Q: How can a nanobody grip a patch of loops and a short strand, where greasy side chains lie among polar groups and exposed backbone? The target is a phytocyanin domain-containing protein from Lithospermum erythrorhizon.

Target: MANSAAKFMCMFLILSMSSQSLATEYLVGGSSGWSSPSVLIPWLSGKVFHLATFNCRIIVFKYLPALHTVAIVDLNSYNSCHLNVIIDLYASLTGETRITLTKTGLLHITSNIGLDCLLGLKIAIDVQV

Starting nanobody: QVQLAESGGGLVQAGGSLRLSCAASGRTIKGVSMGWFRQAPGKERDFVAGIENRDGSTYYADSVKGRFTITRDNYKNTLYLQMDSLKPEDTAVYYCKGFFFISGTGGSYWVWGQGTLVTVSS

The two are predicted to dock like this:
Amino acid sequence: MANSAAKFMCMFLILSMSSQSLATEYLVGGSSGWSSPSVLIPWLSGKVFHLATFNCRIIVFKYLPALHTVAIVDLNSYNSCHLNVIIDLYASLTGETRITLTKTGLLHITSNIGLDCLLGLKIAIDVQV
Amino acid sequence: QVQLAESGGGLVQAGGSLRLSCAASGRTIKGVSMGWFRQAPGKERDFVAGIENRDGSTYYADSVKGRFTITRDNYKNTLYLQMDSLKPEDTAVYYCKGFFFISGTGGSYWVWGQGTLVTVSS
Repeated sequence: MANSAAKFMCMFLILSMSSQSLATEYLVGGSSGWSSPSVLIPWLSGKVFHLATFNCRIIVFKYLPALHTVAIVDLNSYNSCHLNVIIDLYASLTGETRITLTKTGLLHITSNIGLDCLLGLKIAIDVQV
Repeated sequence: QVQLAESGGGLVQAGGSLRLSCAASGRTIKGVSMGWFRQAPGKERDFVAGIENRDGSTYYADSVKGRFTITRDNYKNTLYLQMDSLKPEDTAVYYCKGFFFISGTGGSYWVWGQGTLVTVSS
């Protein structure tokens, strides 16, 4: 129920174009997008990720269409890049993936296309209350 | 091993309608992220319409909203694009695209069709 309410609140804020003070977007990699570790490692430095409740918190991945996916995986899959456990998979046709942060704790995020994970296209974030 | 084959293109007058088909072979398209793209002469390949793998929701480029409808028939293993109220600017080669999971590895890849030409005359 909390996860559904948070997703609904984020969808409502986006559709209504309500006050952006109630919404936070974490644009992964900034202007360089969902890309190499040379972009992602500095981007992640110093960032704090908060649970979406009544404040809409969305992590945004931008990439060229068909070049990457966004896969939430377990720790073993994340470390080994043998993606045996994929918790959630986003295969955007437009090259934009938006995920509402609905659970606290560690999220391990990579791309399940080709050698993406092995080449370091991955981040781990800790979602805090 | 997965192949996508588009059909249904042709010449049509402005205001007319066409229905494109994308027949998939080798794998089921049930639960597969799929969509249509188009490429006009001298232009880049642009997104037209898609179906999400997660919940089957559909979405459209602004230029085709209200005129085009994407649907999927899992029994025929075919993706469709119904194109109504066609305009000359809809003239392009239309491509089907699908995202396919590689069994046993957790990896995936995209597959393109070969394209079908749609020409809309004034």

A: It has to cover the greasy parts while giving buried polar groups hydrogen-bond partners. All structures and binding effects here are predictions, not experimental findings. Numbering runs sequentially along each chain, without an antibody scheme.

Q: What does G35I+W110V do? Binder Gly35 grazes target Leu93, while Trp110 in CDR3 hydrogen-bonds to the target's Ala66 backbone and lies against Ala66, Ala91, Ser92 and Leu93.

A: The variant ranks worse, with no reliable pose. Valine probably cannot replace the broad indole ring, though isoleucine may also crowd the site.

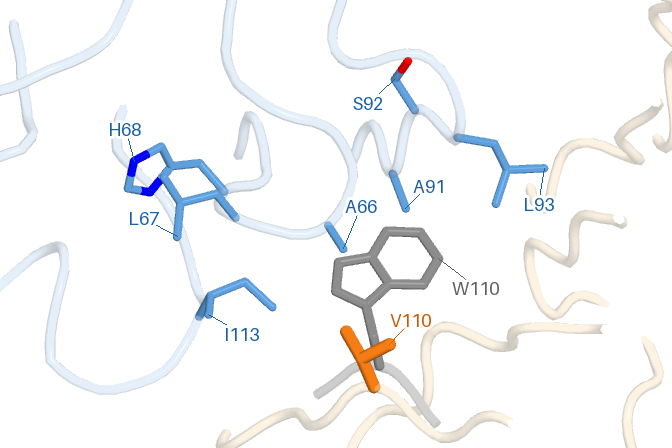
W110V on the earlier pose near target Ala66 and Leu93, with the old side chain gray, the new one orange and target residues blue. Here and below, any dashes link polar atoms that lie close in one sampled model; some don't hold up in repeat predictions, and the text doesn't count them.

Q: And R54I+G107D+S108N? Binder Arg54 in CDR2 forms a salt bridge with target Asp88 and touches Tyr90, though it is near Lys7's like charge. Gly107 skims target Asn112, and Ser108 hydrogen-bonds to it.

A: Predicted affinity is lower, and the placement is uncertain. Isoleucine cannot keep the salt bridge, but any of these swaps could be responsible.

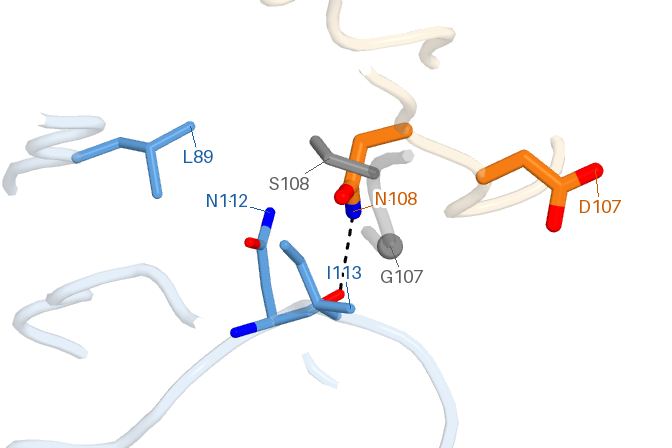
S108N and G107D near target Leu89, Asn112 and Ile113.

Q: What about G35L+I51V, at binder residues that only brush target Leu93?

A: This ranks lower, again without a dependable pose. Both variants that enlarge Gly35 lose ground, hinting at limited room, though neither isolates it.

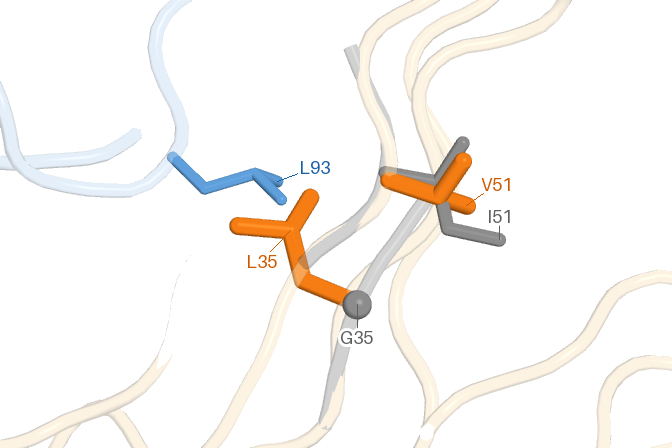
G35L and I51V on the earlier pose beside target Leu93.

Q: How does K97I+F101W+G106F fare? In CDR3, Lys97 rests on target Ala66, Phe101 on Ile86, and Gly106's backbone bonds to Asn112.

A: It is expected to enhance affinity and becomes the parent sequence. Ile97 meets target Leu93, Trp101 stays on Ile86, and Phe106 reaches Cys81, His82 and Leu118, although Ser108 loses a bond to Asn112. Burying more hydrophobic surface plausibly helps, but the credit is shared.

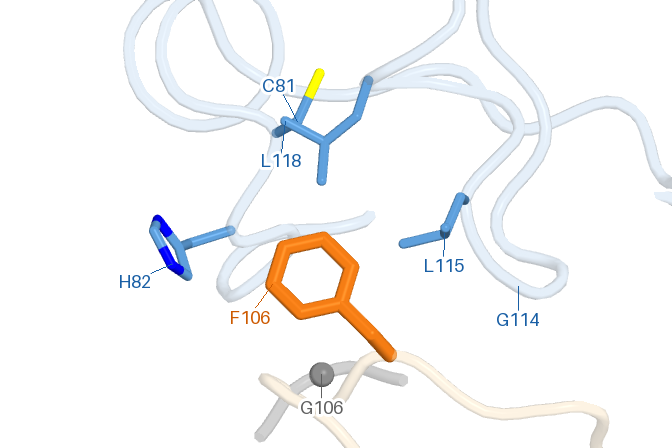
G106F near target Cys81, His82 and Leu118, with the old binder laid onto the new pose.

Q: What of G107N? Binder Gly107 now shares a backbone hydrogen bond with target Gly114.

A: It ranks better and is kept. Asn107 has no steady target contact, but binder Gly104 and Ser108 gain bonds to the backbones of target Leu83 and Asn112. Replacing flexible glycine may settle the loop.

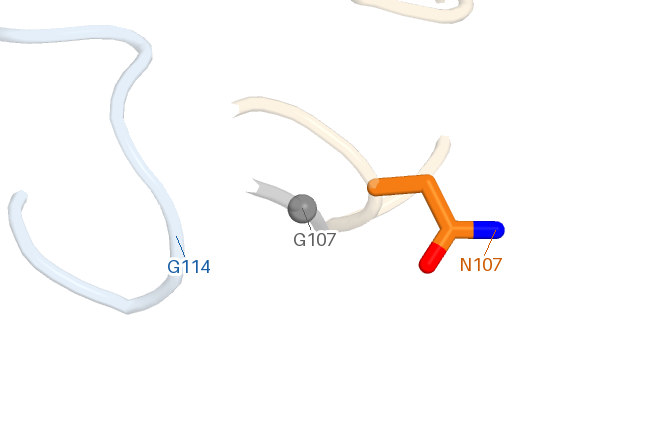
G107N beside target Gly114.

Q: And F99N? Binder Phe99 covers target Thr69, Leu89, Ala91, Asn112 and Ile113.

A: Predicted affinity is higher, so Asn99 is carried forward. Of those residues it touches only Ala91. Binder Phe106 shifts from target His82 and Leu115 onto Leu83, Asn84 and Ile86, and Gly104's bond disappears. The smaller side chain may let CDR3 seat more comfortably.

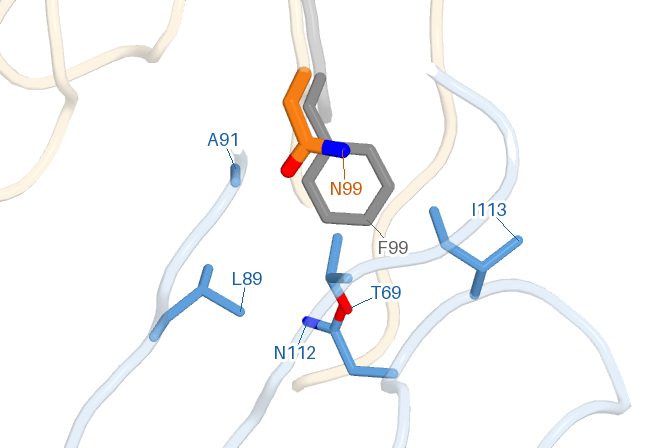
F99N among target Thr69, Leu89, Ala91, Asn112 and Ile113.

Q: What happens with Y59T+N99F+Y109V? Binder Tyr59 bonds to target Leu93's backbone and leans on Leu93 and Thr94. Asn99 touches target Ala91, and Tyr109 grazes Ile113.

A: The variant ranks far worse. Thr59 hardly reaches Thr94, Val109 still grazes Ile113, and Phe99 regains most of its contacts, while binder Phe37 leaves target Leu93. Loosening the hold on Leu93 and undoing a favorable swap probably both cost.

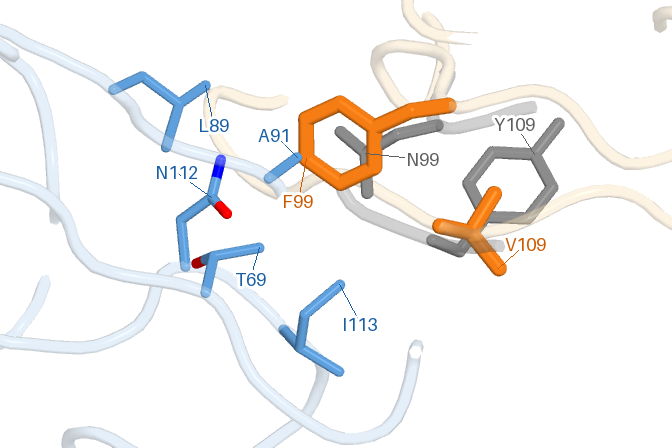
N99F and Y109V near target Thr69, Leu89, Ala91 and Ile113.

Q: How about N107L+Y109E? In the current parent sequence, Asn107 bonds to the backbones of target Asn112 and Gly114, and Tyr109 skims Ile113.

A: The pair is predicted to be helpful, and both are kept. Leu107 lies against Asn112, while Glu109 stays marginal. Binder Trp110 moves its backbone partner from target Ala66 to His68 and adds contact with Ser92. That adjustment may matter, but the contacts offer no clear explanation.

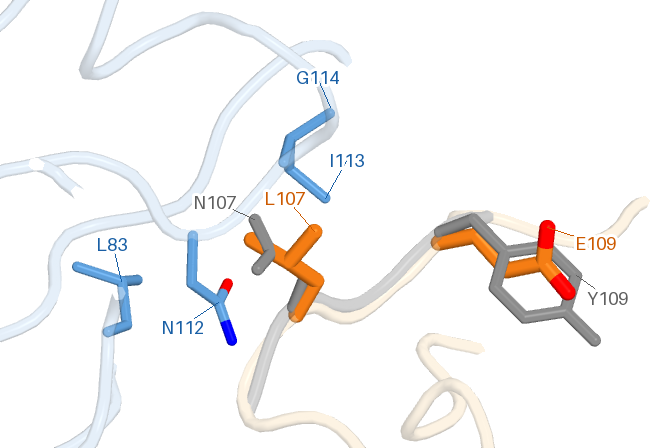
N107L and Y109E near target Asn112, Ile113 and Gly114.

Q: What does S33A do? Ser33 in CDR1 touches target Ala91 and bonds to its backbone.

A: It is predicted to be harmless, with no gain, so the parent sequence stays. Ala33 still touches Ala91, suggesting that the hydroxyl is dispensable.

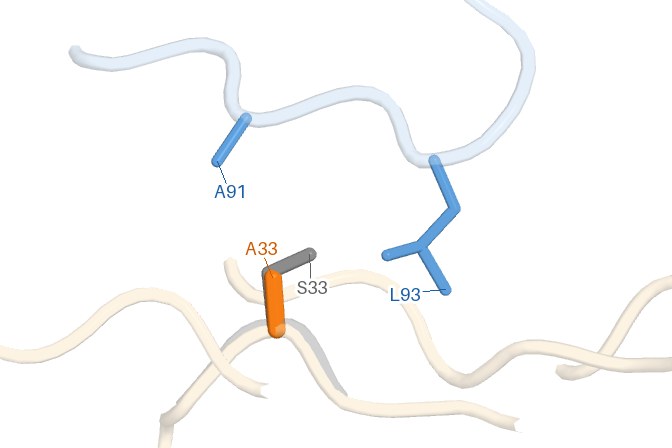
S33A beside target Ala91 and Leu93.

Q: And V32P, where binder Val32 has no steady target contact?

A: It ranks about the same and is not adopted. Pro32 meets target Leu89, Tyr90 and Ala91, and Arg54 bonds to Leu89's backbone, but binder Asn53 loses its bonds to Leu89 and Ala91. The gains and losses may cancel.

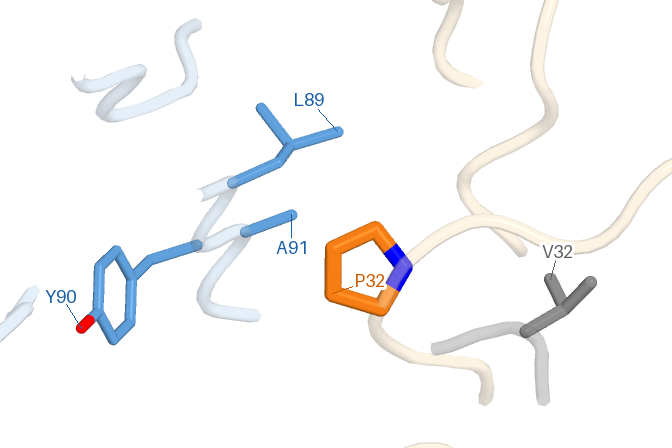
V32P near target Leu89, Tyr90 and Ala91, with the old binder laid onto the new pose.

Q: What about S33N+I97V+S108F? Binder Ser33 bonds to target Ala91, Ile97 presses on Leu93, and Ser108 bonds to Asn112 through backbone and side chain.

A: Predicted affinity is much lower, and no trustworthy pose emerges. Phenylalanine removes a hydroxyl and adds bulk beside Asn112, a plausible cause, though the other swaps may contribute.

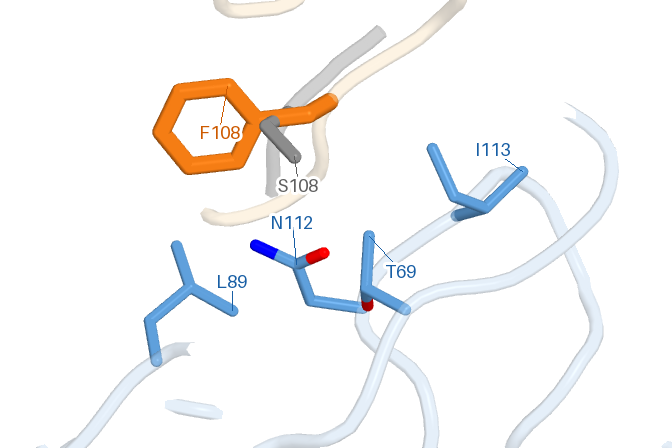
S108F near target Thr69, Leu89, Asn112 and Ile113.

Q: How does V32P+S33A+L107N fare? Binder Val32 lacks a steady partner, Ser33 bonds to target Ala91, and Leu107 rests on Asn112.

A: Predicted affinity barely moves, and the parent sequence stands. Pro32 covers target Leu89 through Ala91, Ala33 touches Ala91 and Leu93, and Asn107 bonds to Asn112's backbone. Binder Asn53 again loses its bonds, so this looks like another even trade.

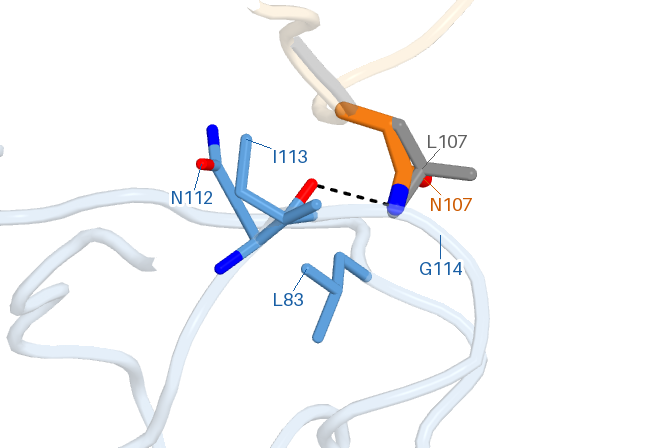
L107N near target Leu83, Asn112, Ile113 and Gly114.

Q: And I29G+L107N? Ile29 in CDR1 has no lasting target contact, while Leu107 touches target Asn112.

A: The ranking is essentially unchanged, and neither is kept. Gly29 makes no steady contact, and Asn107 bonds to Asn112's backbone. Binder Val32 gains target Leu89 and Ala91 as Asn53 releases them, perhaps balancing out.

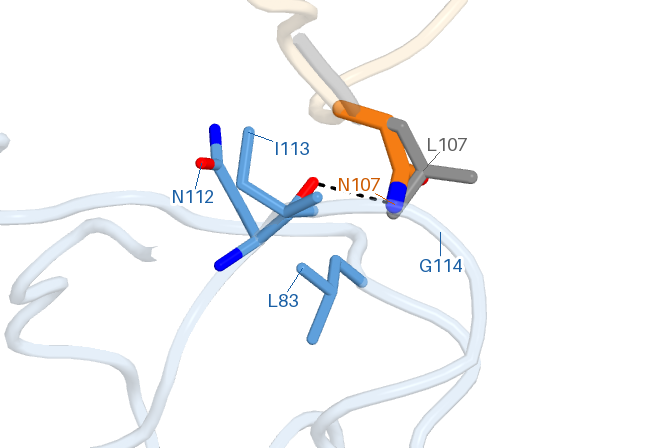
L107N beside target Asn112, Ile113 and Gly114.

Q: What does I29G do alone, given binder Ile29's lack of contacts?

A: It ranks level with the parent sequence, which stays. The same exchange between Val32 and Asn53 appears. Comparison with the previous variant suggests that leucine and asparagine serve about equally at binder position 107.

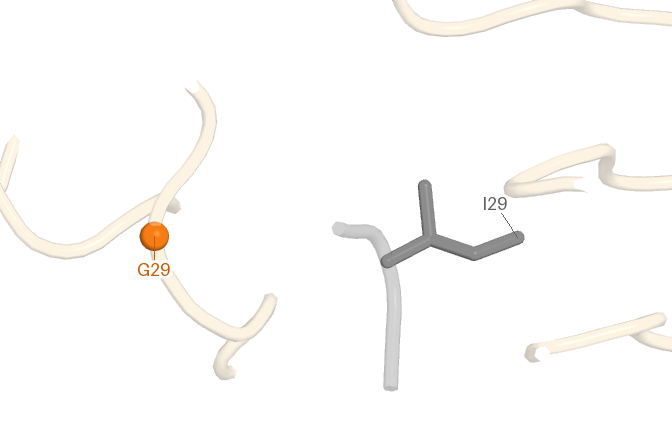
I29G, with the old binder laid onto the new pose and no target residue close enough to draw.

Q: What about I97W? Binder Ile97 sits against target Leu93.

A: It is expected to reduce affinity sharply. Trp97 lies on target Ala66 instead, binder Phe37 and Tyr59 lose their packing against Leu93, and Trp110 loses its bond to His68. The large ring probably forces this cluster apart.

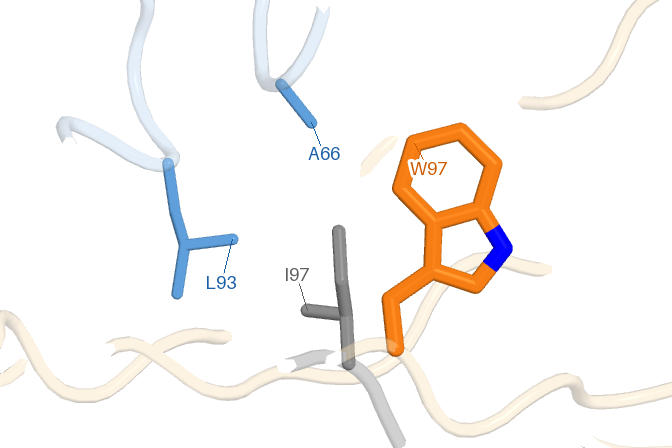
I97W near target Ala66 and Leu93.

Q: Which design is best overall?

A: The one carrying K97I+F99N+F101W+G106F+G107L+Y109E, all in CDR3. It ranks far better than the start and has a confidently predicted interface.

Final nanobody: QVQLAESGGGLVQAGGSLRLSCAASGRTIKGVSMGWFRQAPGKERDFVAGIENRDGSTYYADSVKGRFTITRDNYKNTLYLQMDSLKPEDTAVYYCIGNFWISGTFLSEWVWGQGTLVTVSS

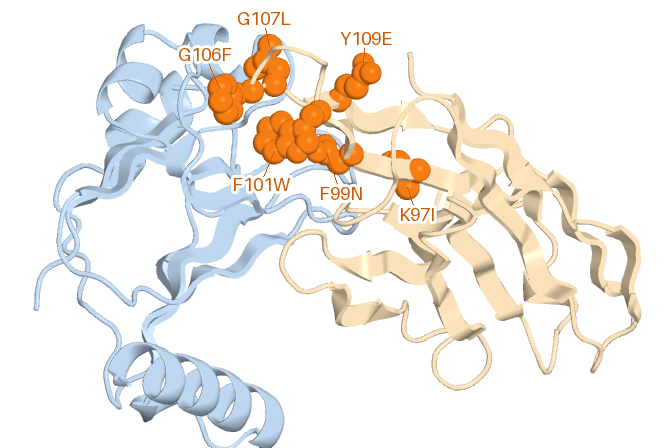
The whole final complex, with the target pale blue, the binder pale orange and side chains that differ from the start as orange spheres.

Q: What does this target want from a binder?

A: The predictions favor enclosing target Leu93 with the binder's aromatic Phe37, Phe47, Tyr59 and Trp110, plus a medium aliphatic residue at 97. The best design also puts large rings at 101 and 106 over target Ile86, pairs Arg54 with target Asp88, and bonds small, polar Ser108 to target Asn112, though these were never varied singly. Asparagine is favored over phenylalanine at binder position 99, and asparagine or leucine over glycine at 107. Binder positions 29, 32 and 33 tolerate the single swaps tried.

The clearest thing to avoid is tryptophan at 97. On weaker evidence from combined swaps, the predictions also disfavor enlarging Gly35 or Ser108, shrinking Tyr59 or Trp110, and removing Arg54's charge.